The target is alcohol dehydrogenase from Roseburia.

Target sequence: MAVFEKVVHGNLKNVIQNTDTLLKEGKHKLDFRDEYSMTSQGMDVTVRIYQRYNVIPGNSTCITLLFQDNKDGDIKIVGLSAGDEYGIFGMDLGMGARTAQECEEKLESLGGAS

Starting antibody Fv, with VH and VL each numbered sequentially: VH: QVQLQESGPGLVKPSETLSLTCTVSGFSDSFYLWHWVRQAPGKGLEWLGVILLAGDTYYNTPFTSRLTISVDTSKNQFSLKLSSVTAADTAVYYCARYYPPKSDHWGQGTLVTVSS VL: EIVLTQSPDFQSVTPKEKVTITCRASQSVRSYLHWYQQKPDQSPKLLIKHATTLESGIPSRFSGSGSGTDFTLTINSLEAEDAATYYCQQGNVYPRTFGQGTKLEIK

Backbone model:
């Protein structure tokens, strides 16, 4: 399981829109798969699932991004990725950690609050 | 093949507004991630700001009150306006699509001189 | 604001020698440190991204190392065409910042 955290300045809709665009760019594109949103205790939370197909070992890796709107002008992003064992020999070649690192790098252009 | 071309007046009077346009062609995607950078004669590179697809902008601190970056997606153009210019704003101005995970594209630069 | 300080400001170098340029950040930029080359009257050109990754089309004599606050650009066997000014640039936070530059000349 690989994880990263990032805090960005902006509104939730814009941050998600910019994220989608950045994740579709470059090599190893991350395709949007599913979304779930809720409001809890005055915070808006959106969970988005993206998928990357790995030619080697011939499986796919999911990354889950959680967007938390703290209503203070900042959005907290948490990225989670676990490799799976589906592939040519059922091996996890560290795809979860690699996917999380590539996702974090793609998001470099989002504004950093810290 | 992405190509960027800066355009605008080469001479601007003090206290007036410097206005530049960057025309973009040849990109295969629909997102805008565009920076402005300048370089005073004989000096180093100075980052000015960026505009993202959703229209949100980040500006370098000294310029937050004077700088506006905007985009016209119907014309594939983005613009820089810098108000209340002085001789210290004389520089070569570059537009750039800077996105390290993918690629880096810069315009050729345009010299703007601020002089009476 | 993150200040990037390069060393040296200027270096006169003999071809085929190894050249080392350093960049120090005033606070951690993690791995989000990039190196640019600028030749006279030209736009900057990306050489190294994310501290260590060579940009496509850049000769293998260029390499980068470091993380956090201390970074190094190395040219392992200088060619005459490498005479230029080199800048580090951080992408960890806004505003983006450049180092002051290192000018390399050929002896």
């Amino acid at each position: 399981m690989a994880v990263f955290e990032k805090v960005v300045h902006g509104n939730l809709k814009n941050v998600i829109q910019n994220t989608d665009t950045l994740l579709k760019e470059g090599k190893h594109k991350l395709d949007f798969r599913d979304e779930y949103s809720m409001t809890s205790q005055g915070m808006d939370v959106t969970v988005r699932i993206y998928q990357r197909y790995n030619v080697i070992p011939g499986n796919s890796t999911c990354i889950t991004l959680l967007f938390q709107d703290n209503k203070d002008g900042d959005i907290k992003i948490v990225g989670l990725s676990a490799g799976d064992e589906y592939g040519i020999f059922g091996m996890d070649l560290g795809m979860g950690a690699r996917t999380a690192q590539e996702c974090e790098e793609k998001l470099e252009s989002l504004g950093g609050a810290s | 093949q992405v190509q960027l071309q800066e355009s605008g007046p080469g001479l601007v009077k003090p206290s007036e507004t410097l206005s530049l346009t960057c025309t973009v062609s040849g990109f295969s995607d629909s997102f805008y991630l565009w920076h402005w950078v300048r370089q005073a004669p004989g000096k180093g590179l100075e980052w000015l700001g960026v505009i993202l697809l959703a229209g949100d902008t980040y500006y370098n601190t000294p310029f937050t009150s004077r700088l506006t970056i905007s985009v016209d997606t119907s014309k594939n153009q983005f613009s820089l306006k810098l108000s209340s210019v002085t001789a210290a704003d004389t520089a070569v101005y570059y537009c750039a699509r800077y996105y390290p995970p993918k690629s880096d594209h810069w315009g050729q630069g345009t010299l703007v001189t601020v002089s009476s | 604001e993150i200040v990037l300080t390069q060393s040296p400001d200027f270096q006169s170098v003999t071809p085929k020698e190894k050249v080392t340029i350093t960049c120090r950040a005033s606070q951690s930029v993690r791995s989000y440190l990039h190196w640019y080359q600028q030749k006279p009257d030209q736009s900057p050109k990306l050489l190294i991204k994310h501290a260590t990754t060579l940009e496509s089309g850049i000769p293998s004599r260029f390499s980068g190392s470091g993380s956090g606050t201390d970074f190094t650009l190395t040219i392992n066997s200088l060619e005459a065409e490498d005479a230029a000014t080199y800048y580090c640039q951080q992408g960890n936070v806004y505003p983006r910042t450049f180092g002051q530059g290192t000018k390399l000349e050929i002896k």

Every structure and outcome below comes from a model, and none has been checked by experiment.

## Trimming VH 54

What does VH A54→G do to the starting design? It is predicted to boost binding. In CDR-H2, the alanine rests against target N14 and hydrogen-bonds through its backbone to target N18, whereas glycine only grazes N14. VH D56 loses its bond to target N18, but VH L53 and Y58 settle against target Q17 and H9, perhaps because the loop can adjust. This variant becomes the baseline, the best design so far, on which replacements are made and judged.

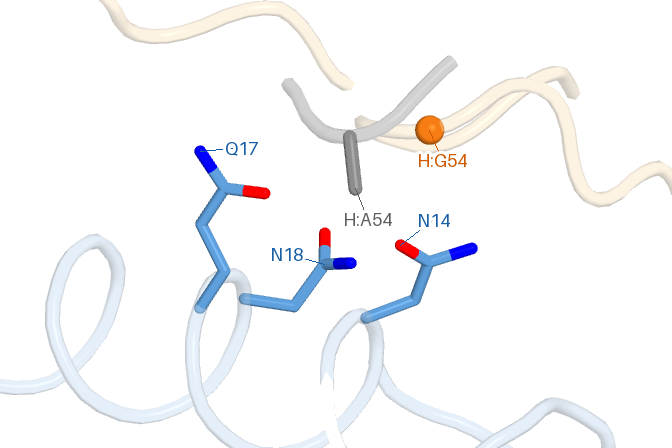
VH A54→G near target N14, Q17 and N18, with the old side chain gray, the new one orange and target residues blue. These views use one predicted model apiece and draw its polar contacts as dashes; the text goes by what most predictions agree on, which may be fewer bonds.

## Polar residues in CDR-H3

How do VH Y98→N and P100→R fare? Predicted affinity is lower. Both positions only brush target S109 and E108, before and after. The cost may lie elsewhere: despite new VL hydrogen bonds, VH L53 and Y58 lose theirs to target N18 and H9.

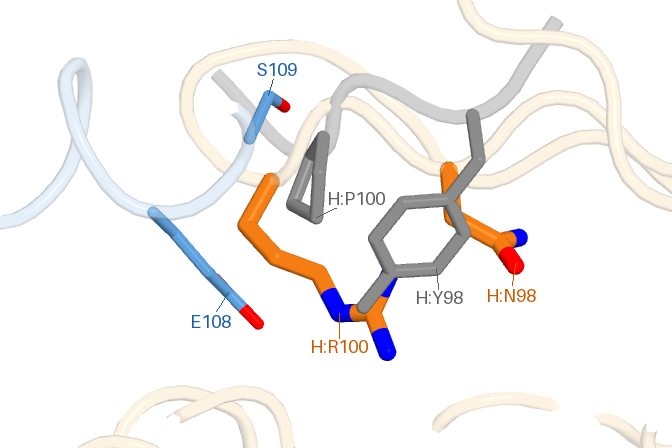
VH Y98→N and P100→R near target E108 and S109.

## Two small hydroxyls

What about VH Y32→S with L53→T? The pair is predicted to diminish binding sharply. The original side chains lie against target T21 and Q17, which shorter ones may not reach, but the variant cannot be placed reliably.

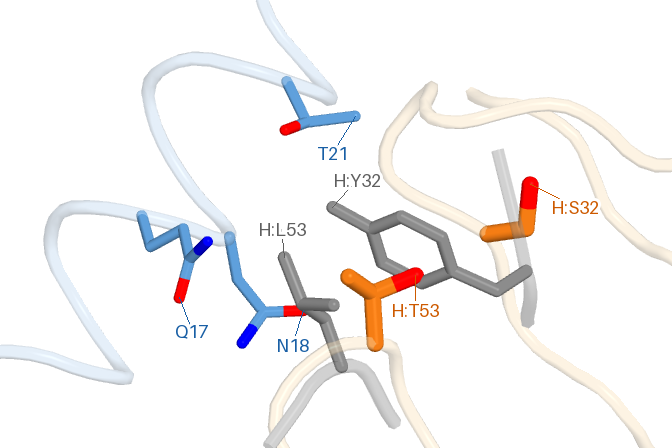
VH L53→T and Y32→S, overlaid on the earlier pose, near target Q17, N18 and T21.

## New rings in CDR-H2

Does the site suit VH D56→H and Y58→W? Predicted affinity is much lower. The aspartate makes little contact, while the tyrosine leans on target H9 and bonds to its backbone. Tryptophan lacks tyrosine's hydroxyl, a possible cause, though the new binding geometry is uncertain.

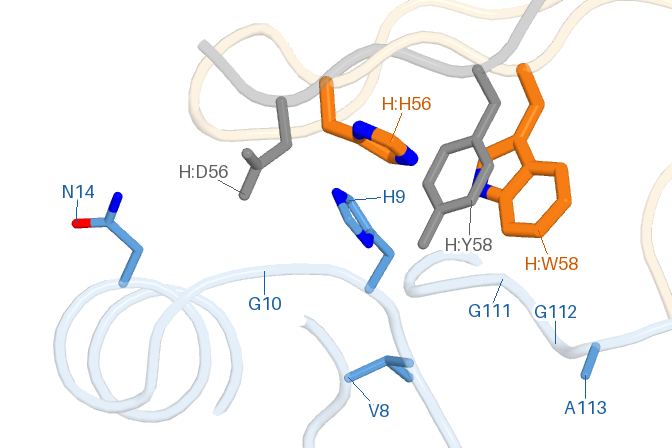
VH Y58→W and D56→H near target H9, G10, N14 and G111.

## Leucine in CDR-H1

What does VH F31→L change? Predicted affinity holds about steady, so the baseline keeps phenylalanine. Either side chain sits against target E25, suggesting that this contact needs no aromatic ring.

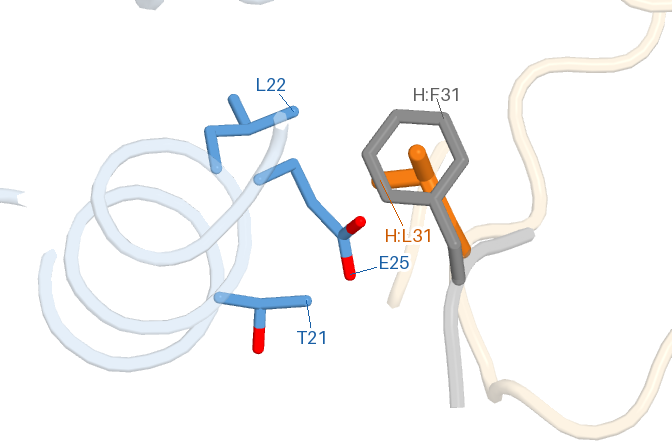
VH F31→L near target T21, L22 and E25.

## Revisiting VH 98 and 100

How does VH Y98→R with P100→L compare? Predicted binding is essentially unchanged, and the baseline stays. Both positions still only skim target S109 and E108. Shifts elsewhere may cancel, as VL Y32 gains a bond to the backbone of target E104 while VH L53 releases target Q17 and N18.

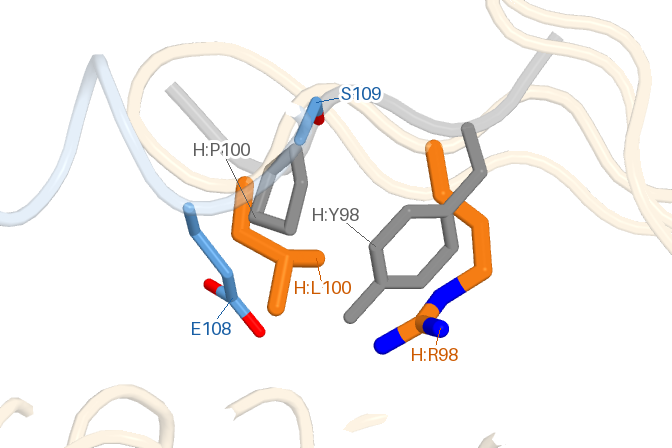
VH Y98→R and P100→L near target E108 and S109.

## Changing VH 52 and 57

What follows from VH L52→F and T57→N? Predicted affinity is higher, and both join the baseline. Leucine scarcely reaches target N18, S109 and L110, but the larger phenylalanine presses against them. Asparagine adds a glancing touch on target H9, where threonine has no steady contact. Fuller packing is a plausible explanation, although neither replacement is tested alone.

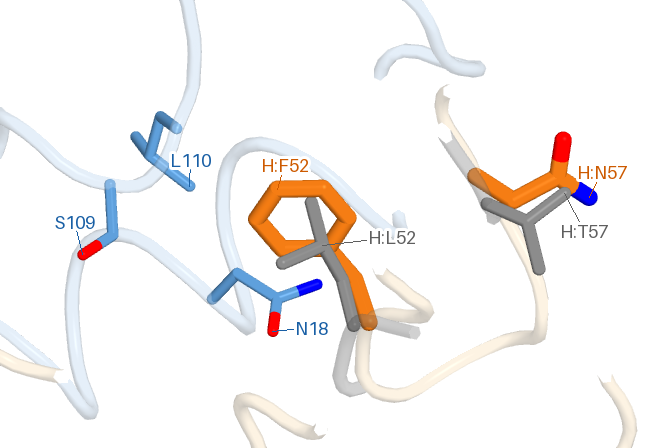
VH L52→F and T57→N near target N18, S109 and L110.

## One tyrosine in, one out

How does the new baseline take VH G54→Y with VL Y94→S? Predicted affinity is far lower. The added tyrosine covers target N14, Q17 and N18, but neighboring VH L53 loses its hold there, suggesting crowding. Serine gives up packing against target S109 and G111 while gaining a backbone bond to target G112. Either replacement could be responsible.

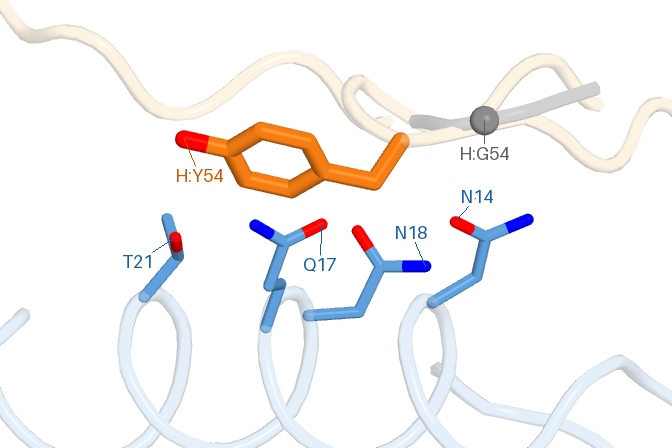
VH G54→Y near target N14, Q17, N18 and T21.

## Replacing two tyrosines

What if VH Y98→M accompanies VL Y94→L? Together they are predicted to boost binding, and both carry forward. In CDR-L3, leucine trades the tyrosine's contacts with target S109 for packing against target H9, keeps target G111 and forms a backbone bond to target G112. Methionine remains peripheral, but nearby VH P100 now engages target K106 and S109, so both loops may contribute.

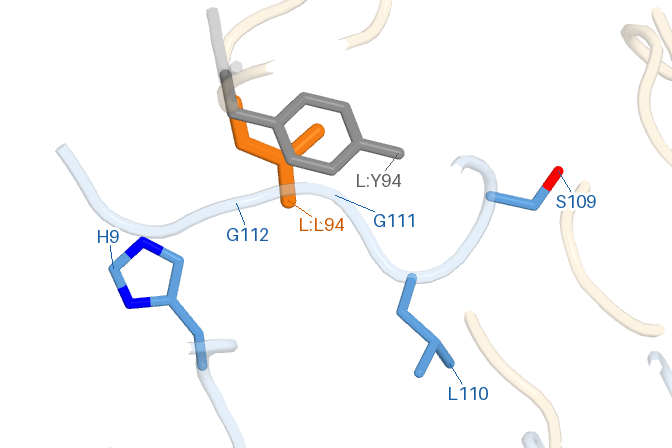
VL Y94→L near target H9, S109, G111 and G112.

## Proline in CDR-H2

Where do VH L53→P and G54→A lead? Predicted affinity is higher, making this the baseline. Proline rests on target T21, while alanine takes over leucine's packing against target Q17 and its backbone bond to target N18, and also meets target N14. Since glycine was favored earlier, the preference at VH 54 seems to depend on its surroundings.

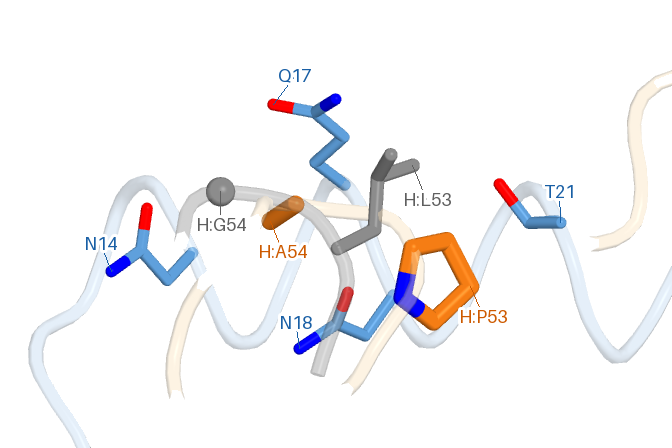
VH L53→P and G54→A near target N14, Q17, N18 and T21.

## Facing the glutamates

What comes of VH P100→H with VL Y32→R? They are predicted to diminish binding greatly. Arginine forms salt bridges with target E104 and E108, where tyrosine simply packs. However, histidine loses proline's contacts with target K106 and S109, and VH K102 loses its bridge to target E25. Those losses may outweigh the new charge pairs.

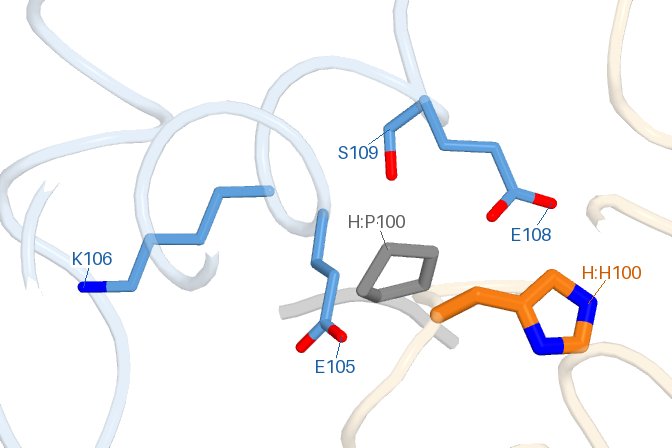
VH P100→H near target E105, K106, E108 and S109.

## Changing two charges

Do VH D29→R and VL R30→N help? No, predicted affinity falls steeply. The aspartate and original arginine sit near like charges, target E25 and K6, but that arginine also bridges to target E104. Neither new residue keeps a steady contact, and VH P100 disengages too. Relieving repulsion apparently cannot compensate.

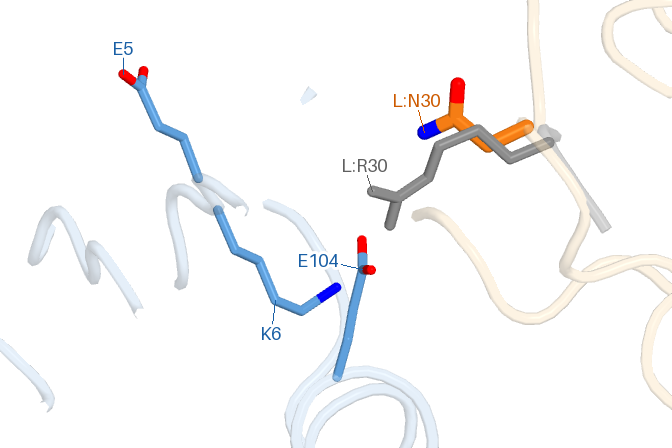
VL R30→N near target E5, K6 and E104.

## Around target H9

How do VH D56→Y and VL L94→V perform? Predicted affinity is much lower. Tyrosine abandons the aspartate's contacts with target N14 and N18 for target H9. The shorter valine keeps the backbone bond to target G112 but loses leucine's packing against target H9 and G111. Both losses may matter.

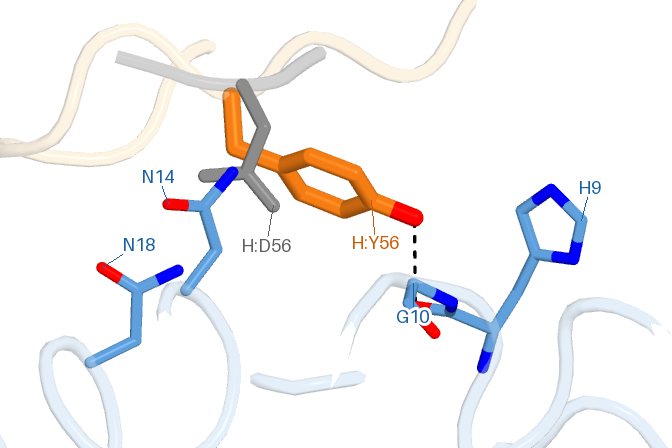
VH D56→Y near target H9, G10, N14 and N18.

## Histidine and asparagine

What is the effect of VH A54→H with VL Y32→N? The combination is predicted to diminish binding markedly. Histidine leaves target N14 and bonds to target T21, possibly displacing VH P53, which loses that contact. Asparagine retains target E108 but lacks the tyrosine's reach across target E104 and E105.

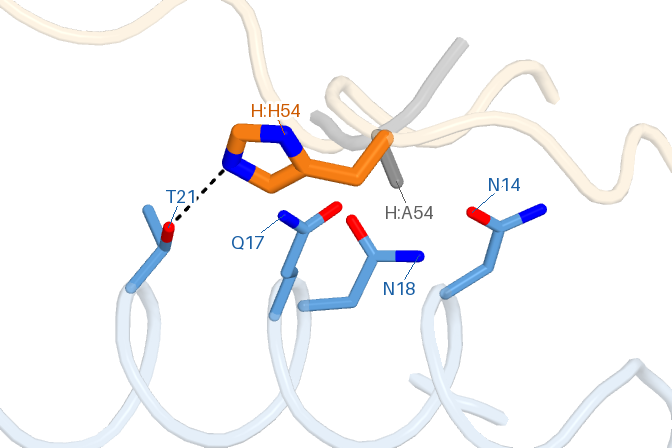
VH A54→H near target N14, Q17, N18 and T21.

## Arginine and asparagine

And if VL Y32→N is paired with VH D56→R? Predicted affinity is again far below the baseline's. Losing the tyrosine's broad face and the aspartate's bond to target N18 could explain it, but there is no dependable structure to show this.

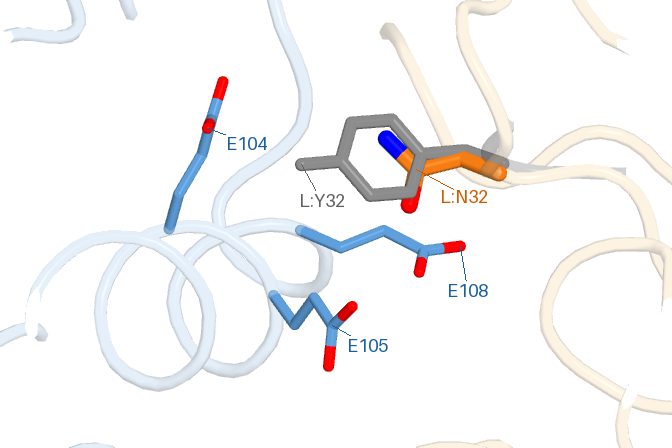
VL Y32→N, overlaid on the earlier pose, near target E104, E105 and E108.

## Moving a lysine

What happens with VH K102→H and VL G91→K? They are predicted to diminish binding. Histidine touches target G26 in place of the salt bridge to target E25. The new lysine lies against target E108, which glycine hardly reaches, but forms no bridge, so the lost charge pair may go unreplaced.

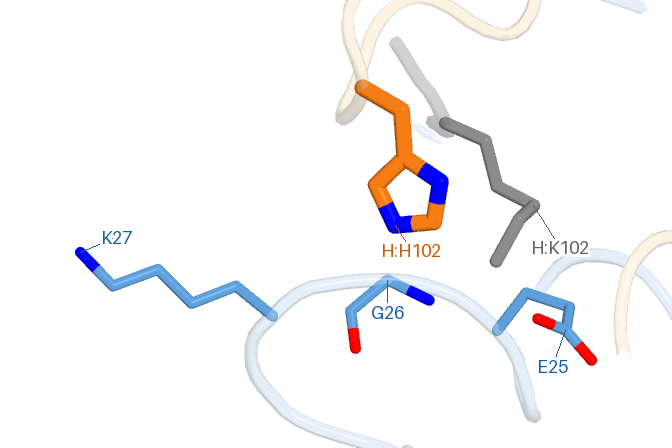
VH K102→H near target E25, G26 and K27, with the old binder overlaid on the new pose.

## Serine at both sites

Would VH K102→S and VL G91→S serve instead? Predicted affinity is far lower than the baseline's. VL S91 gains a hydrogen bond to target E108, but VL R96 loses its salt bridge there. VH S102 makes no lasting contact, and although VH R97 picks up target E25, that seems insufficient.

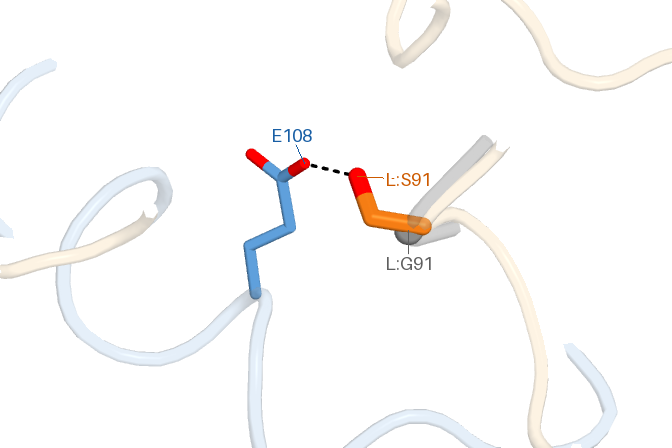
VL G91→S near target E108.

## Threonine in CDR-H3

What does VH P101→T do by itself? It is predicted to diminish binding severely. Proline nestles against target L22, E25 and K106, whereas threonine meets target E105 instead. Neighboring VH P100 also loses its contacts, suggesting that the rigid ring shapes this stretch of loop.

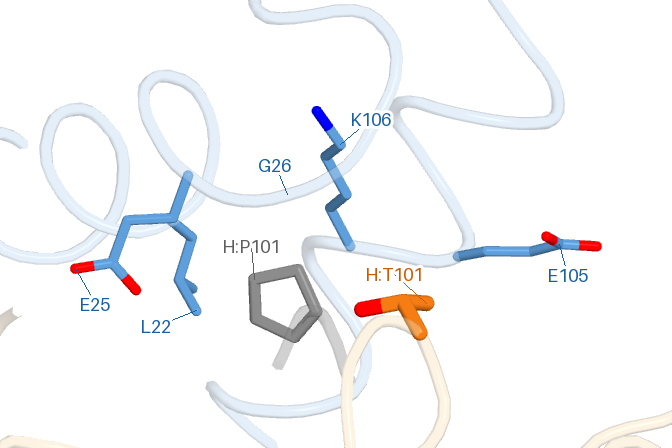
VH P101→T near target L22, E25, E105 and K106.

## What this target wants

The best design carries VH L52→F, L53→P, T57→N and Y98→M plus VL Y94→L, with VH 54 back at alanine. Its predicted affinity is far higher than the starting design's, and its interface is modelled with confidence.

Final sequence: VH: QVQLQESGPGLVKPSETLSLTCTVSGFSDSFYLWHWVRQAPGKGLEWLGVIFPAGDNYYNTPFTSRLTISVDTSKNQFSLKLSSVTAADTAVYYCARMYPPKSDHWGQGTLVTVSS VL: EIVLTQSPDFQSVTPKEKVTITCRASQSVRSYLHWYQQKPDQSPKLLIKHATTLESGIPSRFSGSGSGTDFTLTINSLEAEDAATYYCQQGNVLPRTFGQGTKLEIK

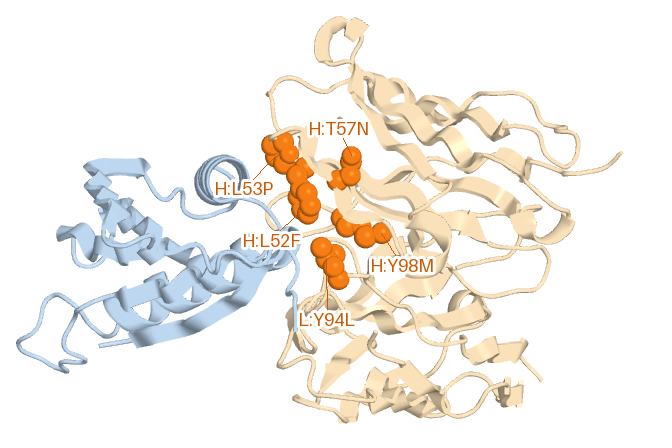
The final complex, with the target pale blue, the binder pale orange and side chains that differ from the start as orange spheres.

The predictions favor snug nonpolar packing: an aromatic VH F52 against target N18 and L110, compact VH P53 and A54 along the target's N14–T21 helix, and VL L94 against target H9 and G111. In CDR-H3 they favor prolines at VH 100 and especially VH 101. Around this packing they prefer VH D56 bonding to target N18, VH Y58 on target H9 and the broad VL Y32 across the target's glutamates. Positive VH K102, VL R30 and VL R96 pair with target E25, E104 and E108, respectively.

The predictions argue against bulky residues at VH 54 or 56, short ones at VL 32 or 94, and trading established salt bridges for new contacts. Most of these preferences come from paired replacements, so the case for keeping proline at VH 101, tested alone, is the clearest.